Scientist: The target is a PF04255 family protein from Leptospira, possibly just one domain of it.

Its sequence is: MNKNEFTSIEVIPGYLGGKPFIKGTGVRVSEILDLLLAGISRKGILREYPGICNHDIDSAVSFLEAKLEMARQSQYTHEKVS

The starting nanobody is: QVQLVESGGGLVQAGGSLRLSCAASGSFRIISAMGWYRQAPGKQRELVAAIYNDGDIEYADSVKGRFTLSRDNAKNTVYLQMNSLKPEDTAVYYCNVEDIREYWGQGTQVTVSS

This is the structural model for those sequences.
């Protein structure tokens, strides 16, 4: 069972289209985020993907937040340079 | 930012009743679940009751028929009506809200004396 706290997000060129996925699974981060944004509870997500755990869902949310912060920082830096 | 304000805990005799409330404030995207968990000393945190986005309500077997969860969507507030309380219901009760992220209250103590 994939219940341990060591699962994390991985990107492997050529695997799953190079998209981020939950390490040790074939579950893309986007699949988790799509369910969250559709209002599906964490219990429902874990039932849909029994190979992931709540920590993996937290990792997916953190990944999205990090991507959004990087985009905001890039936009801020561009505005300062110009 | 989301804040959870819990109230309604306290000391009560066995057979008595308490009503917990949890008011959630802040910016929400889409709330998928709201409810209560509890943790007694030396035990793991366990689900007590949760209400889901589709209106389904889940109860732990140990509280079915005694506890009633309700939600006021206009106030983003959930209530846990706890009737026929038993000493084994003694625990810290935590409000839980799922809104993309998971949020937890600070906890409110419920103590049921025999």
């Amino acid at each position: 069972m994939n219940k341990n706290e060591f699962t994390s997000i991985e990107v492997i060129p050529g695997y799953l289209g190079g998209k981020p996925f939950i390490k040790g699974t074939g579950v893309r981060v986007s699949e988790i985020l799509d369910l969250l944004l559709a209002g599906i509870s964490r219990k429902g997500i874990l039932r849909e993907y029994p190979g992931i755990c709540n920590h993996d869902i937290d990792s997916a949310v953190s990944f999205l937040e990090a991507k959004l912060e990087m985009a905001r920082q890039s936009q801020y830096t561009h505005e300062k340079v110009s | 930012q989301v804040q959870l304000v819990e109230s309604g805990g306290g000391l009560v005799q066995a057979g008595g009743s308490l009503r917990l409330s949890c008011a959630a404030s802040g910016s929400f995207r889409i709330i998928s679940a709201m409810g209560w968990y509890r943790q007694a000393p030396g035990k793991q945190r366990e689900l007590v009751a949760a209400i889901y986005n589709d209106g389904d309500i889940e109860y732990a077997d140990s509280v079915k028929g005694r506890f009633t969860l309700s939600r006021d969507n206009a106030k983003n507030t959930v209530y846990l009506q706890m009737n026929s309380l038993k000493p084994e219901d003694t625990a810290v009760y935590y409000c839980n809200v799922e809104d993309i992220r998971e949020y937890w209250g600070q906890g409110t103590q419920v103590t049921v004396s025999s």

Where is the site?

Colleague: It is mostly helical, with hydrophobic target residues L36, L37 and V61, charged R42, K43, D58 and E65, and a loop from G39 to S41. Numbering is sequential along each chain, not an antibody scheme. All structures and binding effects here are predicted by a model, not measured in a laboratory.

Scientist: What do I100Y and R101P do in the binder's CDR3?

Colleague: Predicted binding is greatly reduced, with no reliable placement. In the baseline, I100 rests against target L36, L37 and V61, while R101 forms a salt bridge with target E65. Proline removes that charge and may distort the loop, but either change could be responsible.

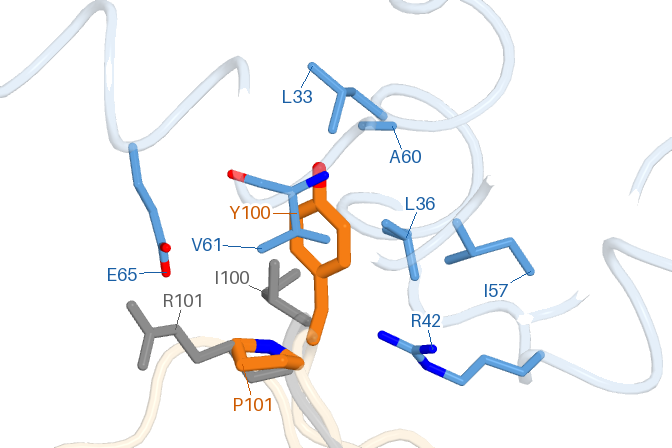
I100Y and R101P overlaid on the baseline pose near target L36, V61 and E65, with old side chains gray, new ones orange and target residues blue. In every panel, a dashed line is a polar contact in that particular model; only those that persist from model to model count as bonds in the text.

Scientist: And E58F in CDR2, with I100Q?

Colleague: That design has sharply reduced predicted binding and an uncertain position. Phenylalanine cannot keep E58's salt bridge to target K43, and polar glutamine probably suits the hydrophobic patch poorly.

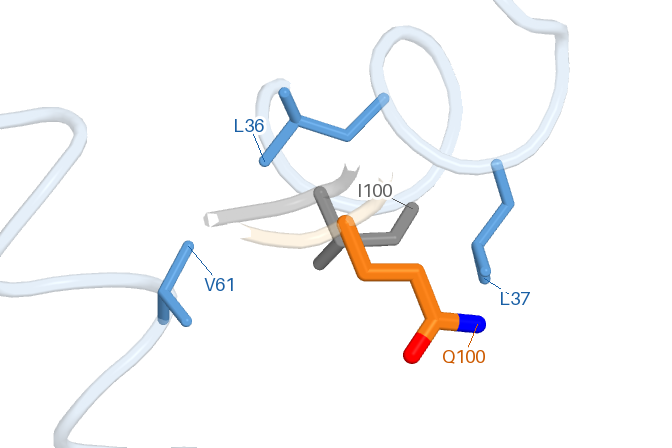
I100Q overlaid on the baseline pose beside target L36, L37 and V61.

Scientist: What about I100G with E102Y, both in CDR3?

Colleague: Predicted binding is greatly reduced, and no dependable arrangement emerges. Glycine has no side chain to cover the patch, while tyrosine replaces a glutamate that touches target R42 and hydrogen-bonds to target N54.

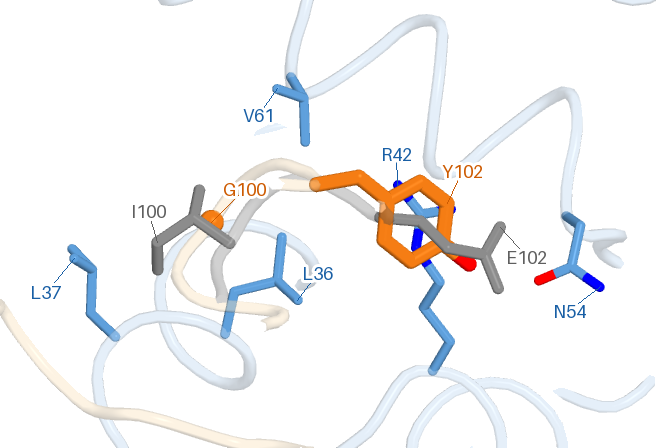
I100G and E102Y with target L36, L37, R42, N54 and V61.

Scientist: Suppose S32Y in CDR1 accompanies E98G in CDR3?

Colleague: The pair leaves predicted binding much reduced and the pose unresolved. Binder S32 lies against target G39 and S41, where tyrosine may be too bulky. Glycine also removes the E98 side chain, which hydrogen-bonds to the backbone of target R42.

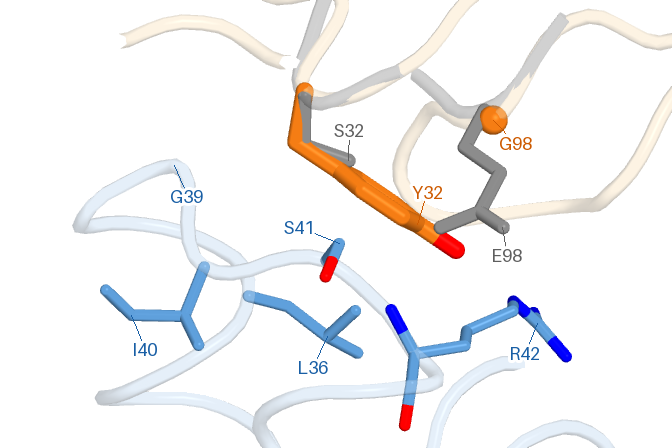
S32Y and E98G overlaid on the baseline pose near target G39, S41 and R42.

Scientist: How do I100V and R101Y fare?

Colleague: Predicted binding is reduced. The smaller valine keeps the backbone hydrogen bond to target R42 and touches L37, but loses L36 and V61. Tyrosine contacts target V61 and E65, trading the salt bridge for a hydrogen bond. New contacts, including a salt bridge from binder D56 to target K43, apparently don't compensate.

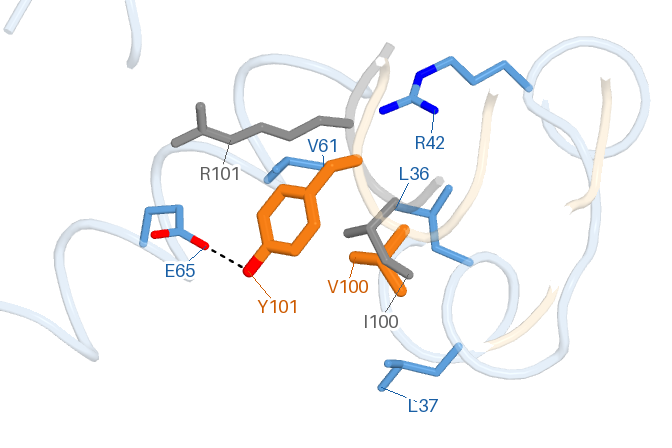
I100V and R101Y with target L36, L37, R42, V61 and E65.

Scientist: What does A33L do in CDR1?

Colleague: It leaves predicted binding essentially unchanged, so the baseline stays. Either side chain only grazes target S41. Contacts shift elsewhere, perhaps cancelling out: binder I30 moves from target G39 to L37, R101 gains target V61 and S62, and N53 loses its hydrogen bond to target G39.

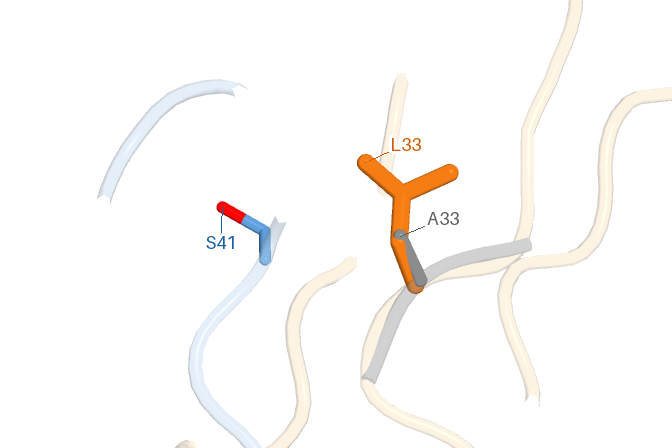
A33L beside target S41.

Scientist: And A33L together with N53R in CDR2?

Colleague: Predicted binding is improved, and both changes enter the baseline. R53 lies against target G39 instead of hydrogen-bonding to its backbone, and binder R29 gains a salt bridge to target E65. Since A33L alone is neutral, N53R seems to make the difference, at least alongside that leucine.

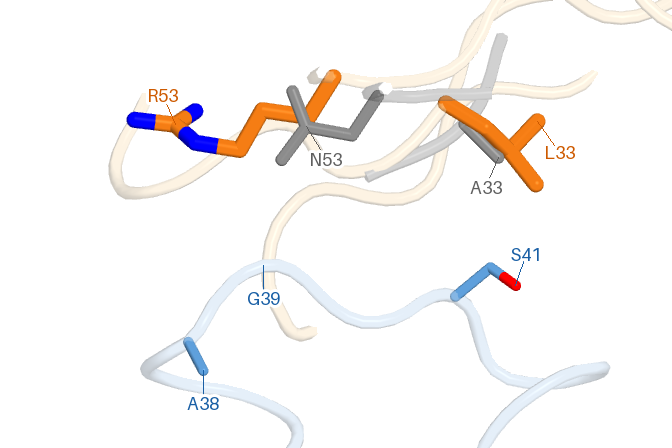
N53R and A33L with target A38, G39 and S41.

Scientist: From there, what about R101F?

Colleague: This change alone greatly reduces predicted binding, leaving no trustworthy pose. R101 touches target V61, hydrogen-bonds to S62 and pairs with E65. Phenylalanine can supply neither polar interaction, suggesting that hydrophobic bulk is not enough here.

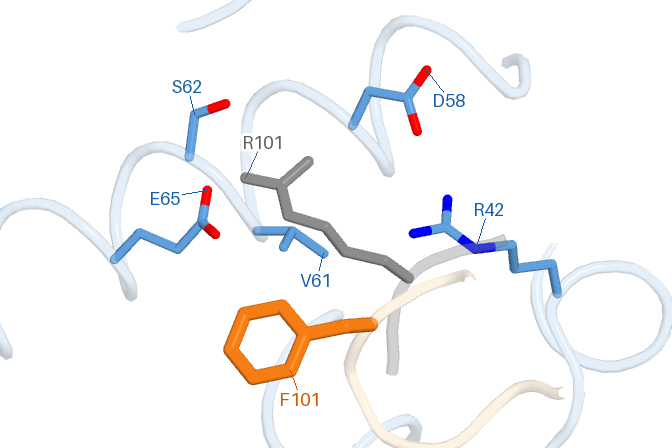
R101F near target V61, S62 and E65.

Scientist: What happens with R29A in CDR1 and E98S?

Colleague: Predicted binding is strongly reduced, and the new contacts are uncertain. Alanine gives up the salt bridge to target E65, while serine may be too short to reach the backbone of target R42.

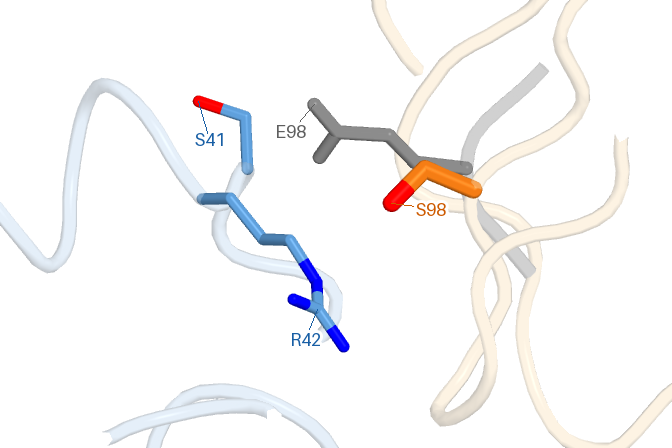
E98S beside target S41 and R42.

Scientist: And E98Y with R101G?

Colleague: Again predicted binding is greatly reduced, without a settled placement. The design replaces side chains that hold target R42 and E65, and glycine may also loosen CDR3. Their effects can't be separated.

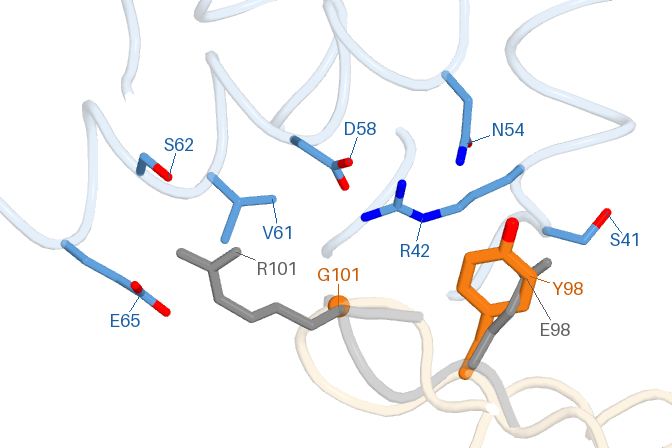
E98Y and R101G overlaid on the baseline pose near target R42, S62 and E65.

Scientist: How does I100F do?

Colleague: It improves predicted binding and is carried forward. F100 keeps the contacts with target L36, L37 and V61 and the backbone hydrogen bond to R42, and also reaches L64. The ring probably fills the hydrophobic patch more completely, although binder E102 loses its hydrogen bond to target N54.

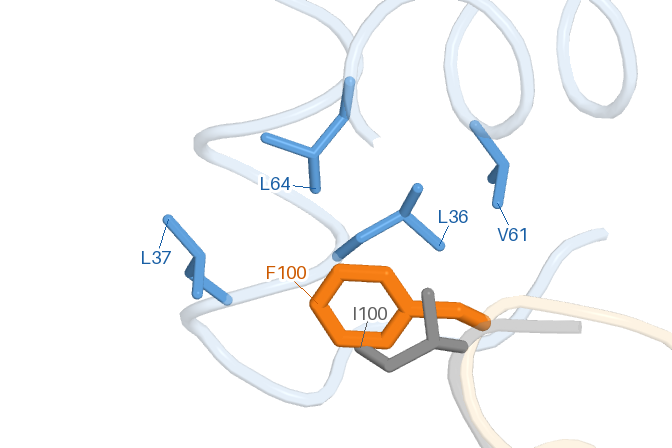
I100F with target L36, L37, V61 and L64.

Scientist: What about R29Y with E102A?

Colleague: Predicted binding is improved, making this design the baseline. Y29 hydrogen-bonds to target E65 in place of arginine's salt bridge, and A102 only brushes target R42, which glutamate rests against. Those contacts don't explain the gain. Removing a negative charge may help, since E102 sits near target D58 in the starting design, but neither change is isolated.

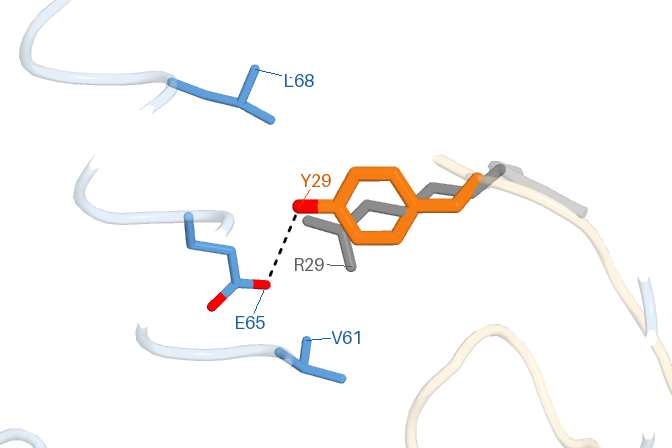
R29Y near target V61, E65 and L68.

Scientist: And Y52V in CDR2, with E98D?

Colleague: Together they sharply reduce predicted binding, and the pose is unreliable. Y52 lies against target S41 and hydrogen-bonds to K43, a bond valine's side chain cannot make. Aspartate keeps E98's charge but may fall short of target R42.

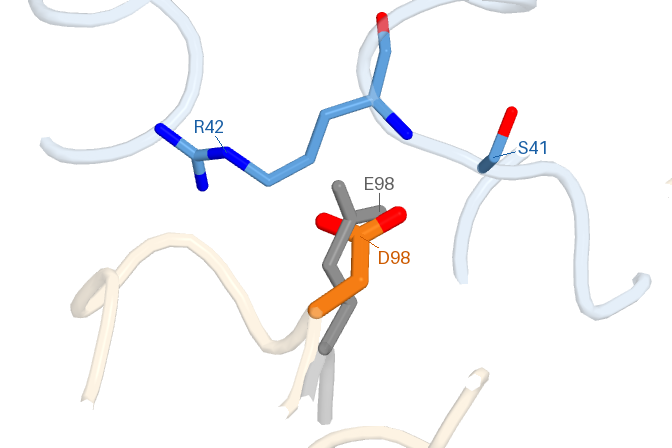
E98D overlaid on the baseline pose beside target S41 and R42.

Scientist: What comes of Y29L and Y52P?

Colleague: Predicted binding is greatly reduced. Neither new residue keeps a consistent contact, so both tyrosine hydrogen bonds, to target E65 and K43, disappear. Binder L33 now meets target S41, apparently too little to compensate.

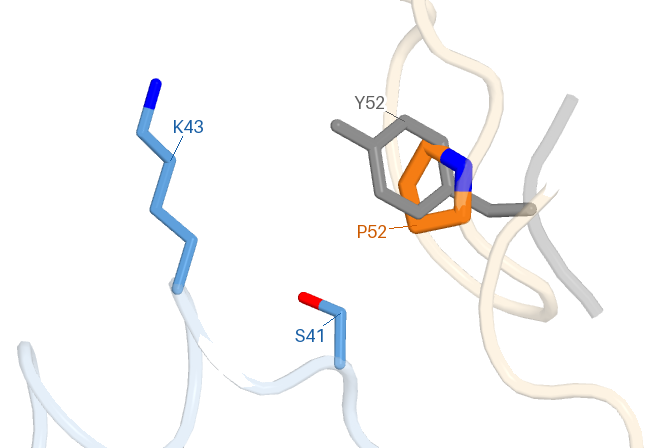
Y52P beside target S41 and K43.

Scientist: How about Y29N with R53I?

Colleague: This design shows much reduced predicted binding and can't be placed confidently. Asparagine may not reach target E65 as tyrosine does, and branched isoleucine may fit against target G39 less easily than flexible arginine.

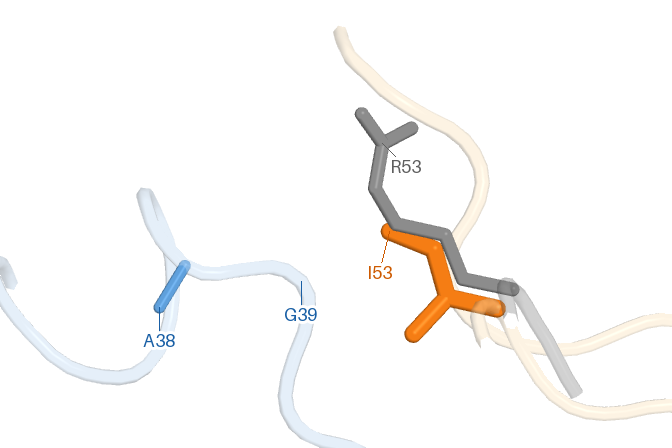
R53I overlaid on the baseline pose near target A38 and G39.

Scientist: And R53Q with R101Y?

Colleague: Predicted binding is strongly reduced, with no clear arrangement. The arginines contacting target G39 and E65 both go. Losing the salt bridge would fit the other R101 replacements, though R53Q may contribute.

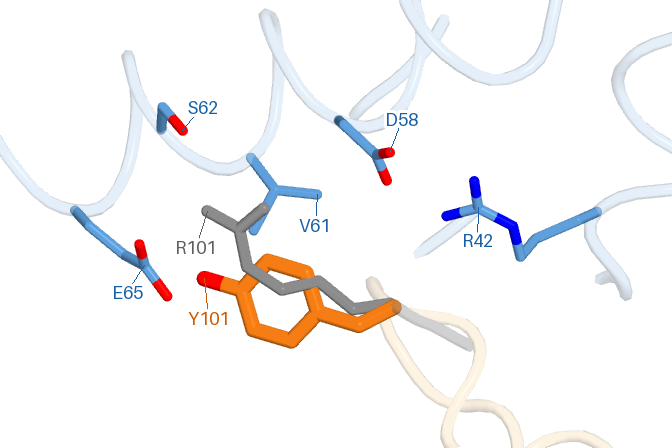
R101Y overlaid on the baseline pose near target V61, S62 and E65.

Scientist: What does S32V do?

Colleague: It greatly reduces predicted binding. Valine keeps serine's contact with target G39 and adds S41, but binder Y52 loses its hydrogen bond to target K43, and binder R53 leaves G39. The extra bulk plausibly displaces CDR2, so one added contact can cost others.

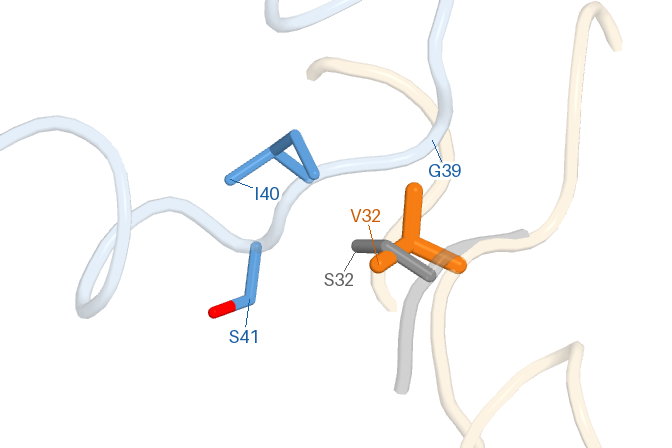
S32V with target G39, I40 and S41.

Scientist: And Y52R?

Colleague: Predicted binding is greatly reduced, and the placement is doubtful. The ring against target S41 is gone, and a positive charge replaces the hydrogen-bond partner of target K43, which may repel it.

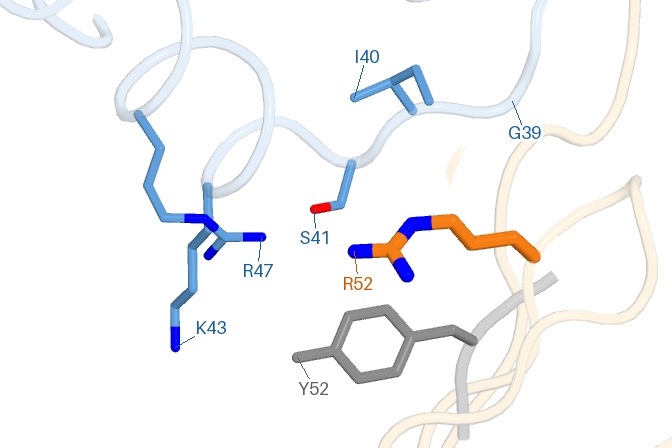
Y52R near target S41, K43 and R47.

Scientist: Which design is best overall?

Colleague: The one carrying R29Y, A33L, N53R, I100F and E102A. Its predicted binding is greatly improved over the start, and its interface is modelled with confidence.

Its sequence is: QVQLVESGGGLVQAGGSLRLSCAASGSFYIISLMGWYRQAPGKQRELVAAIYRDGDIEYADSVKGRFTLSRDNAKNTVYLQMNSLKPEDTAVYYCNVEDFRAYWGQGTQVTVSS

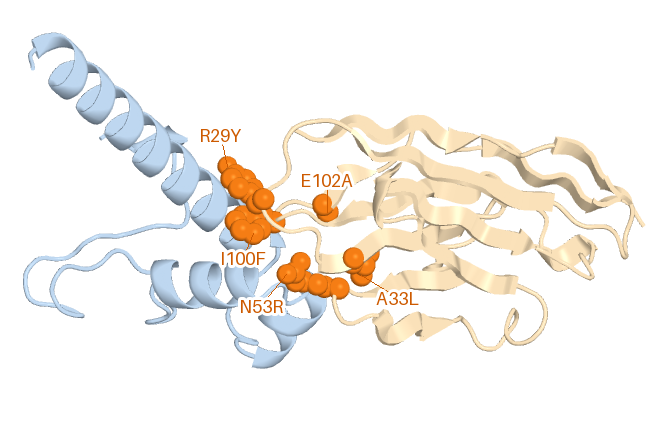
The final complex, with the target pale blue, the binder pale orange and side chains differing from the start as orange spheres.

Scientist: So what does this target want from a binder?

Colleague: The predictions favor a hydrophobic anchor flanked by polar contacts. In CDR3, F100 covers target L36, L37, V61 and L64, positive R101 pairs with target E65, and E98 reaches the backbone of target R42, though E98 is never changed alone. In CDR2, Y52 and acidic E58 engage target K43, while R53 meets target G39. In CDR1, they favor small S32 beside the target loop and a hydrogen-bonding Y29, the latter together with a small, neutral A102 in CDR3.

They argue against smaller or polar residues at binder position 100, losing the charge at 101, replacing E98, adding bulk at 32, and putting a positive charge at 52.